Client: The target is a saposin B-type domain-containing protein from Percomorphaceae: MLTDAEAITFCTLCLFIIKKLESLLPKNMTEDAIKKVMGEVCNLMPEHYKDQCDDFINKYGVEIVEFLLSSAAPHTICTLLHLCLFNEQPVPGLSLLLYS

The starting antibody Fv is: VH: EVKLVESGGGLVKPGGSLKLSCTASGILYIDYAQSWVRQIPEKRLEWVASIFMFENEKYPDSVKGRFTISRDNVRNILYLQMSSLRSEDTALYYCARPYRKEYWGQGTLVTVSS VL: DIVMTQAAFSNPVTLGTSASISCRSTKSIFDLLYLPRLYWYLQKPGQSPQLLIYQADTKKSGVPDRFSSSGSGTDFTLRISRVEAEDVGVYYCAQRLPDPYTFGGGTKLEIK

Computed backbone of the complex, before any changes:
């Protein structure tokens, strides 16, 4: 095998990122606080997914900030981004089953 | 080990076109962002193009509309199609896999001269 | 666009002593999504650039412990303790945002 990266679905990646963001966000969610946490969230991903996380945040980060400022429930954001279907079950993974 | 090798550079007249290639071994391009960065000798580095895992592309205004990044995920080759070349585009062109496991090739020289 | 500014030359240093290389951005990197996105590169003579530090303060695997980076906002510093002859080259800072991705002009490390 020439690659060390494990493939991850866009839905599952989104759900991981949203869970990590929720754990880092302060009670008073300001735009500045959310942006700061967005800059650090990918450091919490498993090593094999950190670069994929960076790509994801580059593409969707602004929209995620907007949804969080509008008080969207975290689990709905990935559906709002059209990455998960109607409360789609994540691909089996350690932390995603505990998300709900 | 990861190895990136650029090719396709050469001498071209202003207004001309050139297609650069970057081959990779030890890594698959499909899972990672990839970039082209150029350097005029003894001058600063300038980012030229990126393609990301979602196949979206980004360019600085200096090359937008003239340069196109693409890749062939089956052959594991990154491309840079350059058109409407100007003397200001003369540089050593590197391909790079950016981010935390960053790798750079050795570069291929493009000379735009009349 | 964000401009990254570096002095072209470091203060000359004696082998085995410390060197500092400064980088300043025109806009706070913390005001940007995905902060911090500051990177440090070394380009040795005749070679392509190599990444030393990413995300402002994290050393890439294999980079010696004598390299470190600090700073916040718009001002960043790369420090090299116990400078060795192999450290000669041009040091670039860079920031990578969704768009654009910009480099400083480079700082040449000088040894006396």
């Amino acid at each position: 095998m020439l690659t060390d990266a494990e493939a991850i679905t866009f839905c599952t990646l989104c759900l991981f990122i949203i869970k990590k963001l929720e754990s880092l966000l302060p009670k008073n969610m300001t735009e500045d606080a959310i942006k700061k946490v967005m800059g650090e969230v990918c450091n919490l991903m498993p090593e094999h997914y950190k670069d994929q996380c960076d790509d994801f945040i580059n593409k969707y980060g602004v929209e995620i900030v907007e949804f969080l400022l509008s008080s969207a429930a975290p689990h709905t954001i990935c559906t709002l981004l059209h990455l998960c279907l109607f409360n789609e079950q994540p691909v089996p993974g350690l932390s995603l089953l505990l998300y709900s | 080990e990861v190895k990136l090798v650029e090719s396709g550079g050469g001498l071209v007249k202003p207004g001309g076109s050139l297609k650069l290639s970057c081959t990779a071994s030890g890594i698959l391009y499909i899972d990672y962002a990839q970039s082209w960065v150029r350097q005029i000798p003894e001058k600063r580095l300038e980012w030229v193009a990126s393609i990301f895992m979602f196949e979206n592309e980004k360019y600085p205004d200096s090359v937008k509309g003239r340069f196109t990044i693409s890749r062939d995920n089956v052959r594991n080759i990154l491309y840079l199609q350059m058109s409407s070349l100007r003397s200001e585009d003369t540089a050593l062109y590197y391909c790079a896999r950016p981010y935390r496991k960053e790798y750079w090739g050795q570069g291929t020289l493009v000379t735009v001269s009349s | 666009d964000i401009v990254m500014t570096q002095a072209a030359f470091s203060n000359p240093v004696t082998l085995g002593t410390s060197a500092s290389i400064s980088c300043r951005s025109t806009k706070s990197i913390f005001d940007l999504l995905y902060l911090p996105r500051l990177y440090w590169y070394l380009q040795k003579p005749g070679q392509s650039p190599q990444l030393l530090i990413y995300q402002a303060d994290t050393k890439k695997s294999g980079v010696p412990d004598r390299f470190s980076s600090s700073g916040s906002g718009t001002d960043f510093t790369l420090r090299i303790s116990r400078v060795e002859a192999e450290d000669v080259g041009v040091y670039y800072c860079a920031q990578r945002l969704p768009d654009p991705y910009t480099f400083g002009g480079g700082t040449k490390l000088e040894i006396k």

Consultant: Every structure and binding effect discussed here is predicted by computation rather than measured.

Client: With each chain numbered sequentially, the first step is heavy Asn56→Arg with light Gln55→Arg. What happens?

Consultant: Computed binding goes down, so the start remains the working design. Heavy Asn56 only grazes target Lys59, and light Gln55 grazes target Asn43 and Asp54. The variant has no reliable pose, so repulsion between heavy Arg56 and that lysine is only a guess.

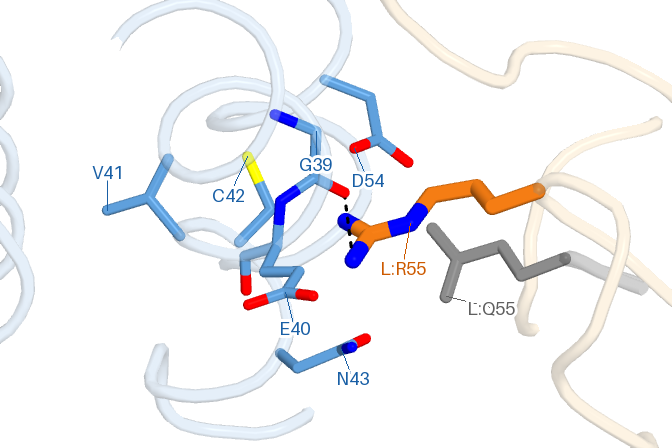
Light Gln55→Arg near target Asn43 and Asp54, with the old side chain gray, the new one orange and target residues blue. Only one of the repeated predictions is pictured each time, with dashes for its possible hydrogen bonds; some don't hold up in repeat predictions, and the text doesn't count them.

Client: What about heavy Tyr32→Pro with heavy Phe52→Ile?

Consultant: The pair underperforms in silico and is dropped. The original rings rest against target Asp51 and Asp55, respectively. The new contacts are uncertain, though proline may distort the first heavy loop.

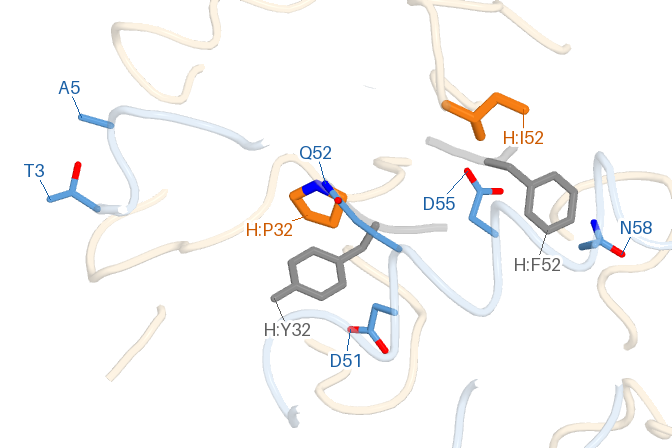
Heavy Tyr32→Pro and Phe52→Ile, with target Asp51, Gln52 and Asp55.

Client: And heavy Arg100→Gln alone?

Consultant: It lowers computed binding, so arginine stays. Despite lying near target Lys50, the arginine forms salt bridges with target Asp51 and Asp54 and a hydrogen bond to target Asn43. The variant cannot be placed confidently, but neutral glutamine cannot form salt bridges, a likely cost against this acidic patch.

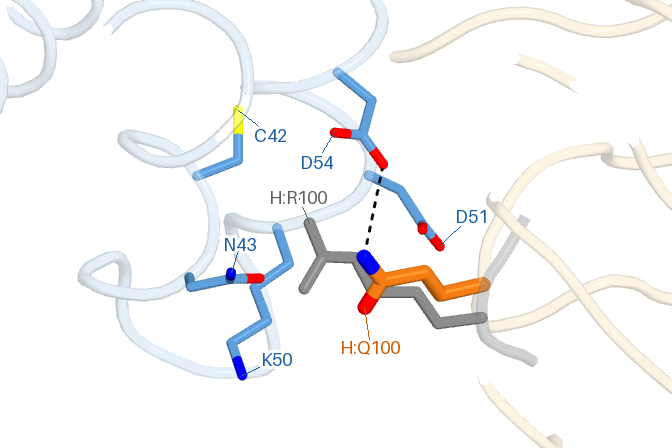
Heavy Arg100→Gln, with target Asn43, Lys50, Asp51 and Asp54.

Client: How do light Tyr34→Ser and light Pro98→Glu fare?

Consultant: They underperform in silico and are set aside. The tyrosine lies against target Gly61, while the proline brushes target Asn58. Losing a broad ring or a rigid loop residue could matter, but no dependable pose emerges to show it.

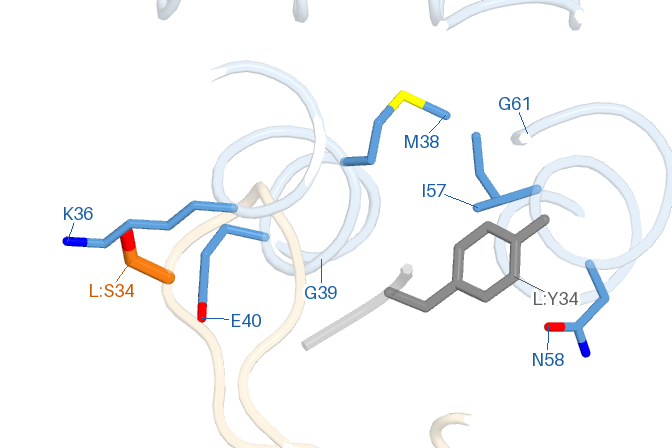
Light Tyr34→Ser laid onto the earlier design's pose, near target Asn58 and Gly61.

Client: Next is heavy Asp31→Asn with light Leu97→Ile.

Consultant: Computed binding goes up, and both mutations enter the working design. Heavy residue 31 trades faint contact with target Ala5 and Gln52 for faint contact with target Phe10 and Gln52. Light residue 97 has no lasting contact either way. Elsewhere, heavy Lys101 gains a backbone hydrogen bond to target Asp51. Removing a negative charge near an acidic surface may help, though neither mutation is tested alone.

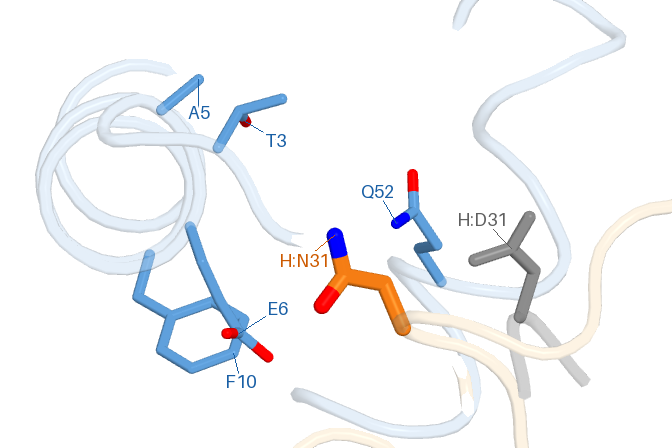
Heavy Asp31→Asn, with target Ala5, Phe10 and Gln52.

Client: What follows from heavy Tyr32→Thr with light Leu32→Trp?

Consultant: Computed binding is about level, and neither is kept. Where leucine skims target Lys35, tryptophan covers target Lys35, Met38, Gly61, Val62 and Val65. However, threonine gives up the tyrosine's packing on target Asp51 and Gln52, the pose shifts, and some heavy-chain contacts with target Asp54 and Asp55 disappear. Gains and losses may cancel.

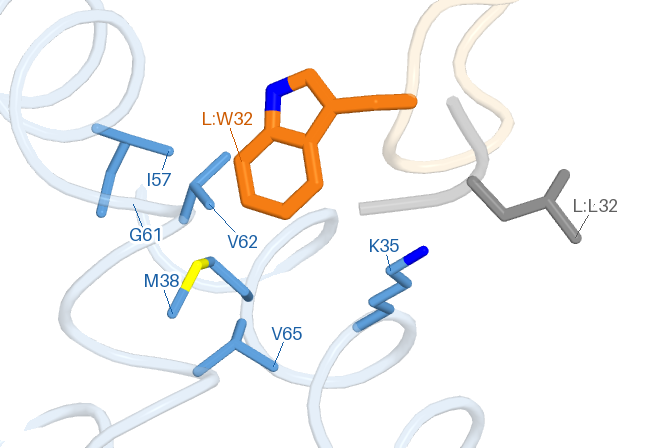
Light Leu32→Trp, with target Lys35, Met38, Val62 and Val65.

Client: And light Leu32→Tyr with light Leu33→Phe?

Consultant: This pair outperforms by a wide margin in silico and joins the working design. Light Tyr32 settles against target Lys35, Val62 and Val65, where leucine hardly reached the lysine. Light Phe33 keeps the contact with target Gly61 and adds target Lys35, Met38, Ile57 and Val62. Light Tyr34 also gains packing on target Asp32. The larger rings probably cover this mostly nonpolar helical surface more fully.

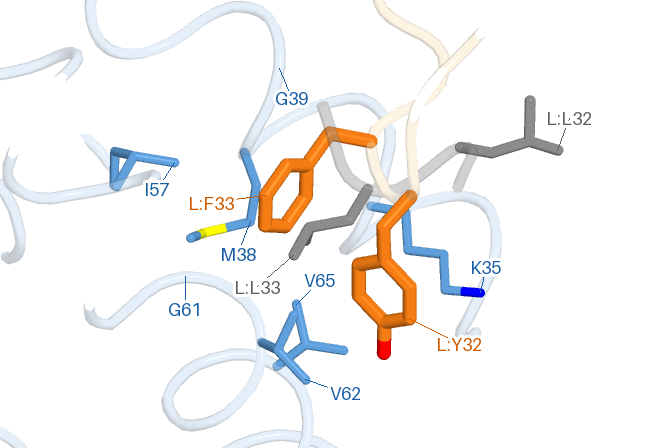
Light Leu32→Tyr and Leu33→Phe, with target Lys35, Met38, Ile57, Val62 and Val65.

Client: What about heavy Lys101→Phe with light Tyr32→Phe?

Consultant: Computed binding falls sharply, so both are discarded. Light Phe32 keeps the tyrosine's packing partners. Heavy residue 101 moves from target Glu47 to His48, retaining its backbone bond to target Asp51. Heavy Tyr32 gains a bond to that histidine's backbone, but target Asp55 loses packing from heavy Phe52 and hydrogen bonds from heavy Met53 and Tyr99. Those combined losses may explain the drop.

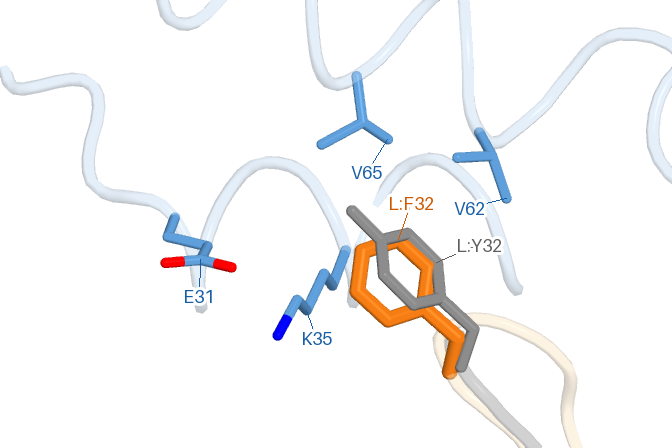
Light Tyr32→Phe, with target Lys35, Val62 and Val65.

Client: Then heavy Ile27→Leu with heavy Leu28→Trp?

Consultant: It is roughly a tie in silico, and the working design stands. The original residues only brush target Leu2 and Thr3. The new leucine brushes target Asp4, the tryptophan finds no steady partner, and heavy Lys101 leaves target Glu47. Extra bulk seems to offer little at this edge.

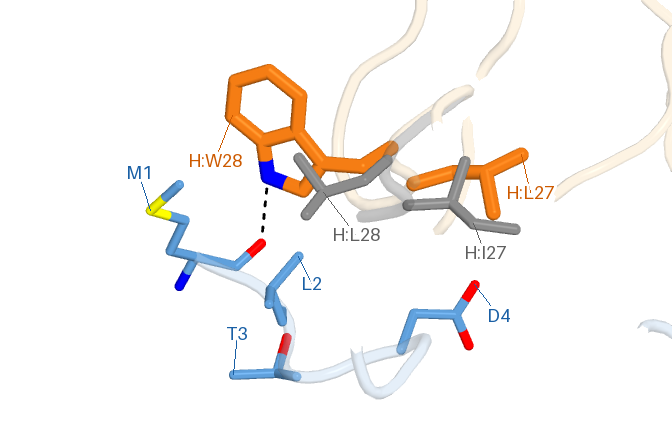
Heavy Ile27→Leu and Leu28→Trp, with target Leu2, Thr3 and Asp4.

Client: How about heavy Tyr99→Arg with light Tyr34→Arg?

Consultant: The variant underperforms in silico and is not adopted. Heavy Tyr99 lies across target Asp51, Asp54 and Asp55, hydrogen-bonding to the last. Light Tyr34 lies across target Asp32, Lys35 and Lys36, bonding to the first. The arginines form salt bridges with target Asp55 and Asp32 but pack less, and light Arg34 sits near the like charge of target Lys35. Despite gains in the first heavy loop, heavy Phe52's packing and Met53's bond to target Asp55 also go. Charge pairing apparently cannot repay these losses.

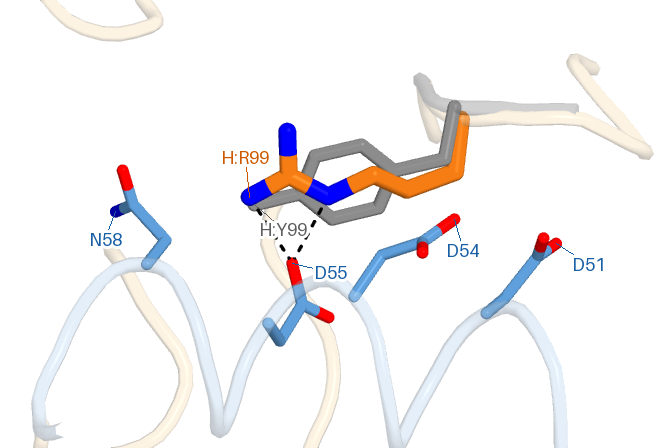
Heavy Tyr99→Arg, with target Asp51, Asp54 and Asp55.

Client: What does heavy Met53→Ile do?

Consultant: Computed binding hardly moves, so methionine stays. Isoleucine keeps the contacts with target Gln52 and Asp55, backbone bond included, but misses target Leu13 and Phe56. Heavy Tyr99 also loses its bond to target Asp55. New contacts from heavy Tyr32 to target Asp4 and heavy Asn56 to target Lys59 may compensate.

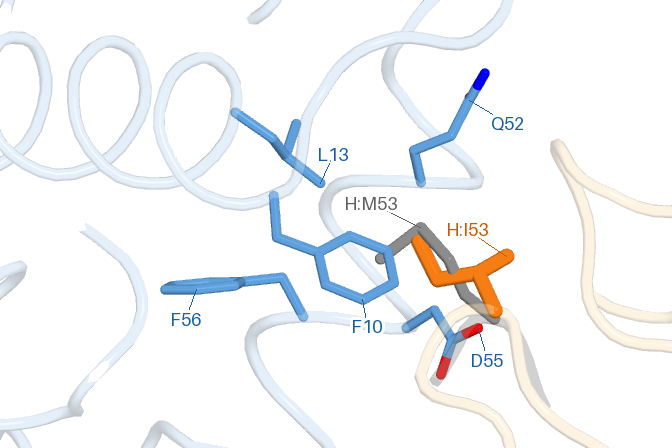
Heavy Met53→Ile, with target Leu13, Gln52, Asp55 and Phe56.

Client: And heavy Phe54→Tyr with light Tyr34→Trp?

Consultant: Together they reduce computed binding and are left out. Heavy Tyr54 meets the same target residues as before: Phe10, Phe56, Lys59 and Tyr60. Light Trp34 keeps target Lys35 and Lys36 but loses both packing and hydrogen bonding with target Asp32, while heavy Met53 slips off target Leu13 and Phe56. Either loss could contribute.

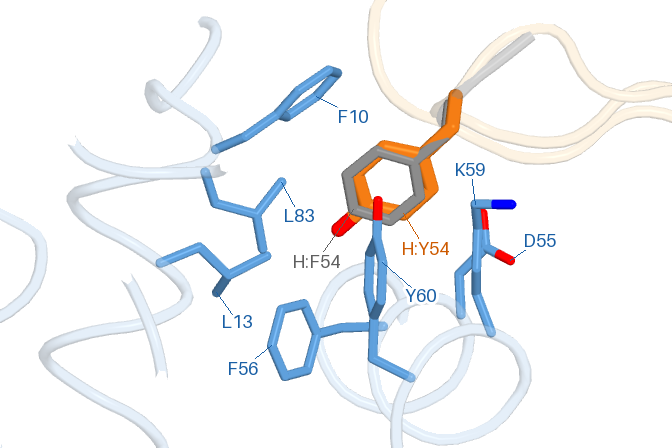
Heavy Phe54→Tyr, with target Phe10, Phe56, Lys59 and Tyr60.

Client: The next step pairs heavy Phe52→Ser with heavy Lys101→Phe.

Consultant: It performs about equally in silico and is not carried forward. Serine scarcely reaches target Asp55, where the ring rested. Heavy Phe101 keeps the lysine's contacts and adds packing on target Asp51. Heavy Asn56 gains a bond to target Lys59, while heavy Met53 loses target Phe56. So heavy Phe101 is tolerable in this pairing, which casts suspicion on light Tyr32→Phe in the earlier drop without proving it responsible.

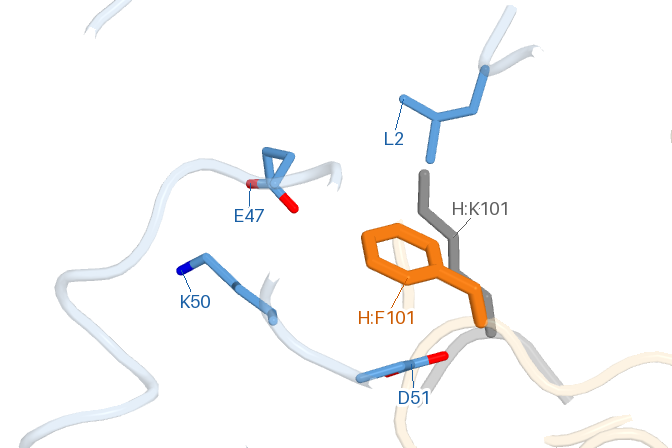
Heavy Lys101→Phe, with target Glu47 and Asp51.

Client: What about heavy Ala33→Arg with light Tyr34→Leu?

Consultant: Computed binding declines, leaving the working design unchanged. Arginine turns a marginal contact with target Asp55 into a salt bridge and a backbone hydrogen bond. Leucine, however, keeps only target Lys36, losing target Asp32 and Lys35. Heavy Phe52's packing and Lys101's backbone bond also vanish. These losses seem to outweigh the new bridge.

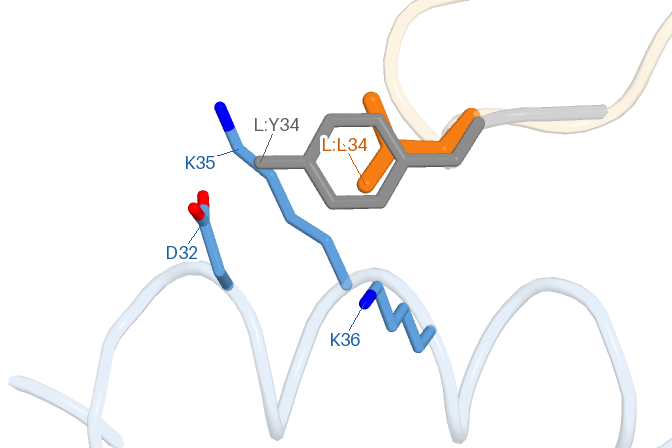
Light Tyr34→Leu, with target Asp32, Lys35 and Lys36.

Client: How do heavy Arg100→Lys and light Phe33→Met compare?

Consultant: They underperform severely in silico and are dropped. No trustworthy pose is available. Lysine keeps the charge but lacks arginine's flat, branched end for engaging target Asn43 and Asp54. Flexible methionine may also cover target Met38, Ile57 and Val62 less well than the ring.

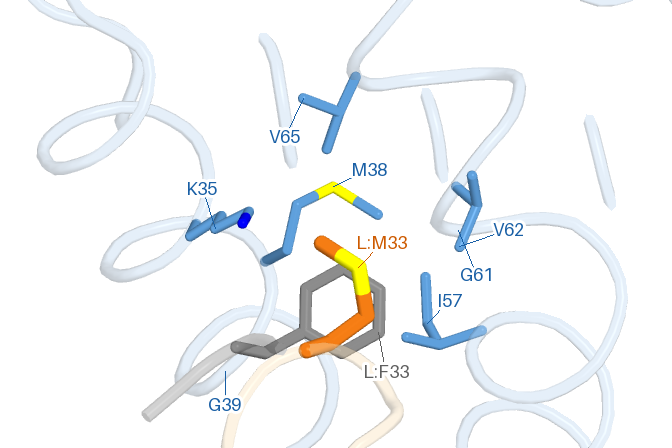
Light Phe33→Met, with target Met38, Ile57 and Val62.

Client: And heavy Arg100→Lys with light Tyr32→Pro?

Consultant: Computed binding again drops steeply, and neither is kept. The variant's placement is uncertain. Besides the arginine swap, proline removes the ring lying on target Lys35, Val62 and Val65 and may bend the loop. The shared lysine is a suspect, but neither step isolates it.

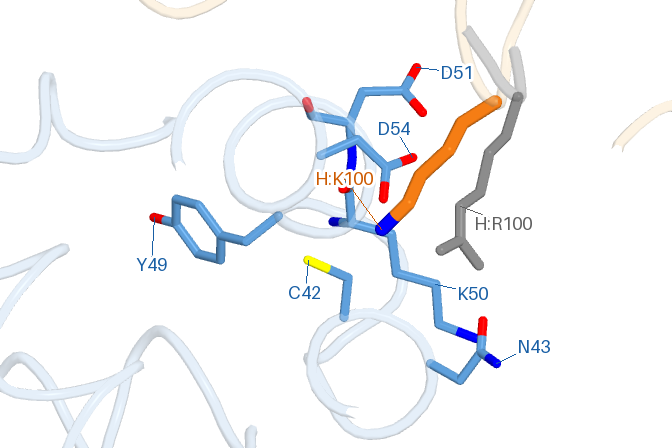
Heavy Arg100→Lys laid onto the earlier design's pose, near target Asn43, Asp51 and Asp54.

Client: What does heavy Gly26→Pro change?

Consultant: Little in computed binding, so glycine remains. Its glancing contact with target Leu2 disappears, heavy Ile30 gains packing on target Gln52, and heavy Lys101 loses target Glu47. This position appears peripheral.

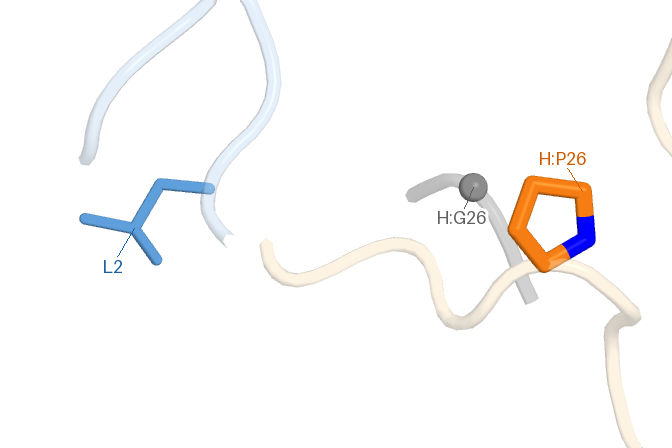
Heavy Gly26→Pro, with target Leu2.

Client: And light Leu35→Val?

Consultant: It outperforms the working design in silico and is kept. Both side chains rest on target Gly39, so the contacts do not explain the gain.

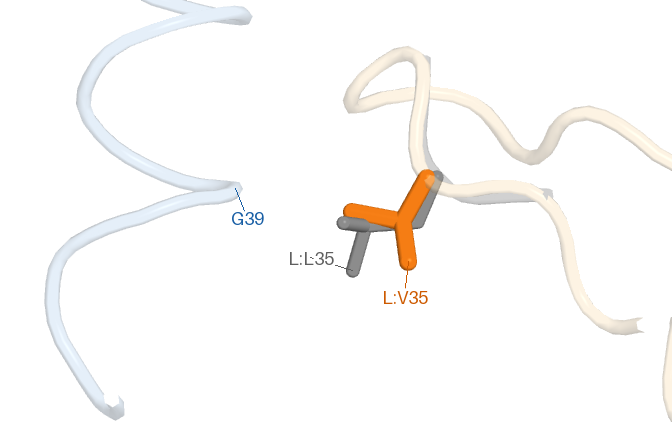
Light Leu35→Val, with target Gly39.

Client: Which design is best overall?

Consultant: The one carrying heavy Asp31→Asn and light Leu32→Tyr, Leu33→Phe, Leu35→Val and Leu97→Ile. It far outperforms the start in silico, and its interface is confidently predicted.

Its sequence is: VH: EVKLVESGGGLVKPGGSLKLSCTASGILYINYAQSWVRQIPEKRLEWVASIFMFENEKYPDSVKGRFTISRDNVRNILYLQMSSLRSEDTALYYCARPYRKEYWGQGTLVTVSS VL: DIVMTQAAFSNPVTLGTSASISCRSTKSIFDYFYVPRLYWYLQKPGQSPQLLIYQADTKKSGVPDRFSSSGSGTDFTLRISRVEAEDVGVYYCAQRIPDPYTFGGGTKLEIK

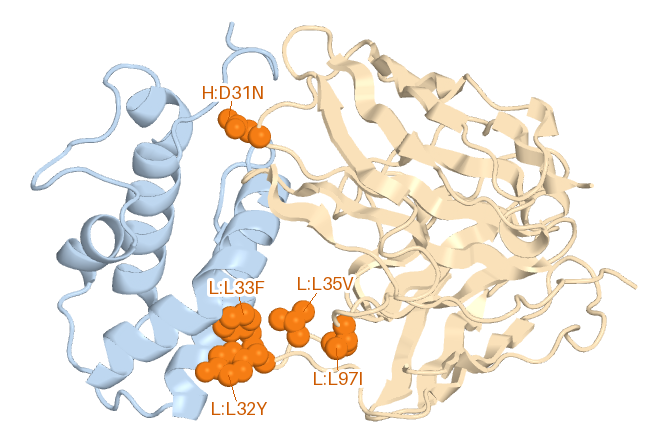
The whole final complex, target pale blue and binder pale orange, with side chains that differ from the start as orange spheres.

Client: What does this target want from a binder?

Consultant: At the acidic patch of target Asp51, Asp54 and Asp55, the predictions favor salt bridges from heavy Arg97 and Arg100, a hydrogen-bonding ring at heavy Tyr99, and backbone bonds from heavy Met53 and Lys101. Nearby, heavy Met53 and Phe54 supply nonpolar packing against target Phe10, Leu13 and Phe56.

On the light chain, they favor aromatic Tyr32 and Phe33 over target Met38, Ile57, Val62 and Val65, compact Val35 at target Gly39, and Tyr34 bonding to target Asp32. Every replacement of light Tyr34 underperforms in silico, though always alongside another mutation.

They argue against replacing heavy Arg100, stripping those light-chain rings, or putting proline at packing positions. Extra arginines are not favored simply because the target is acidic: variants that gain salt bridges while losing packing show lower computed binding.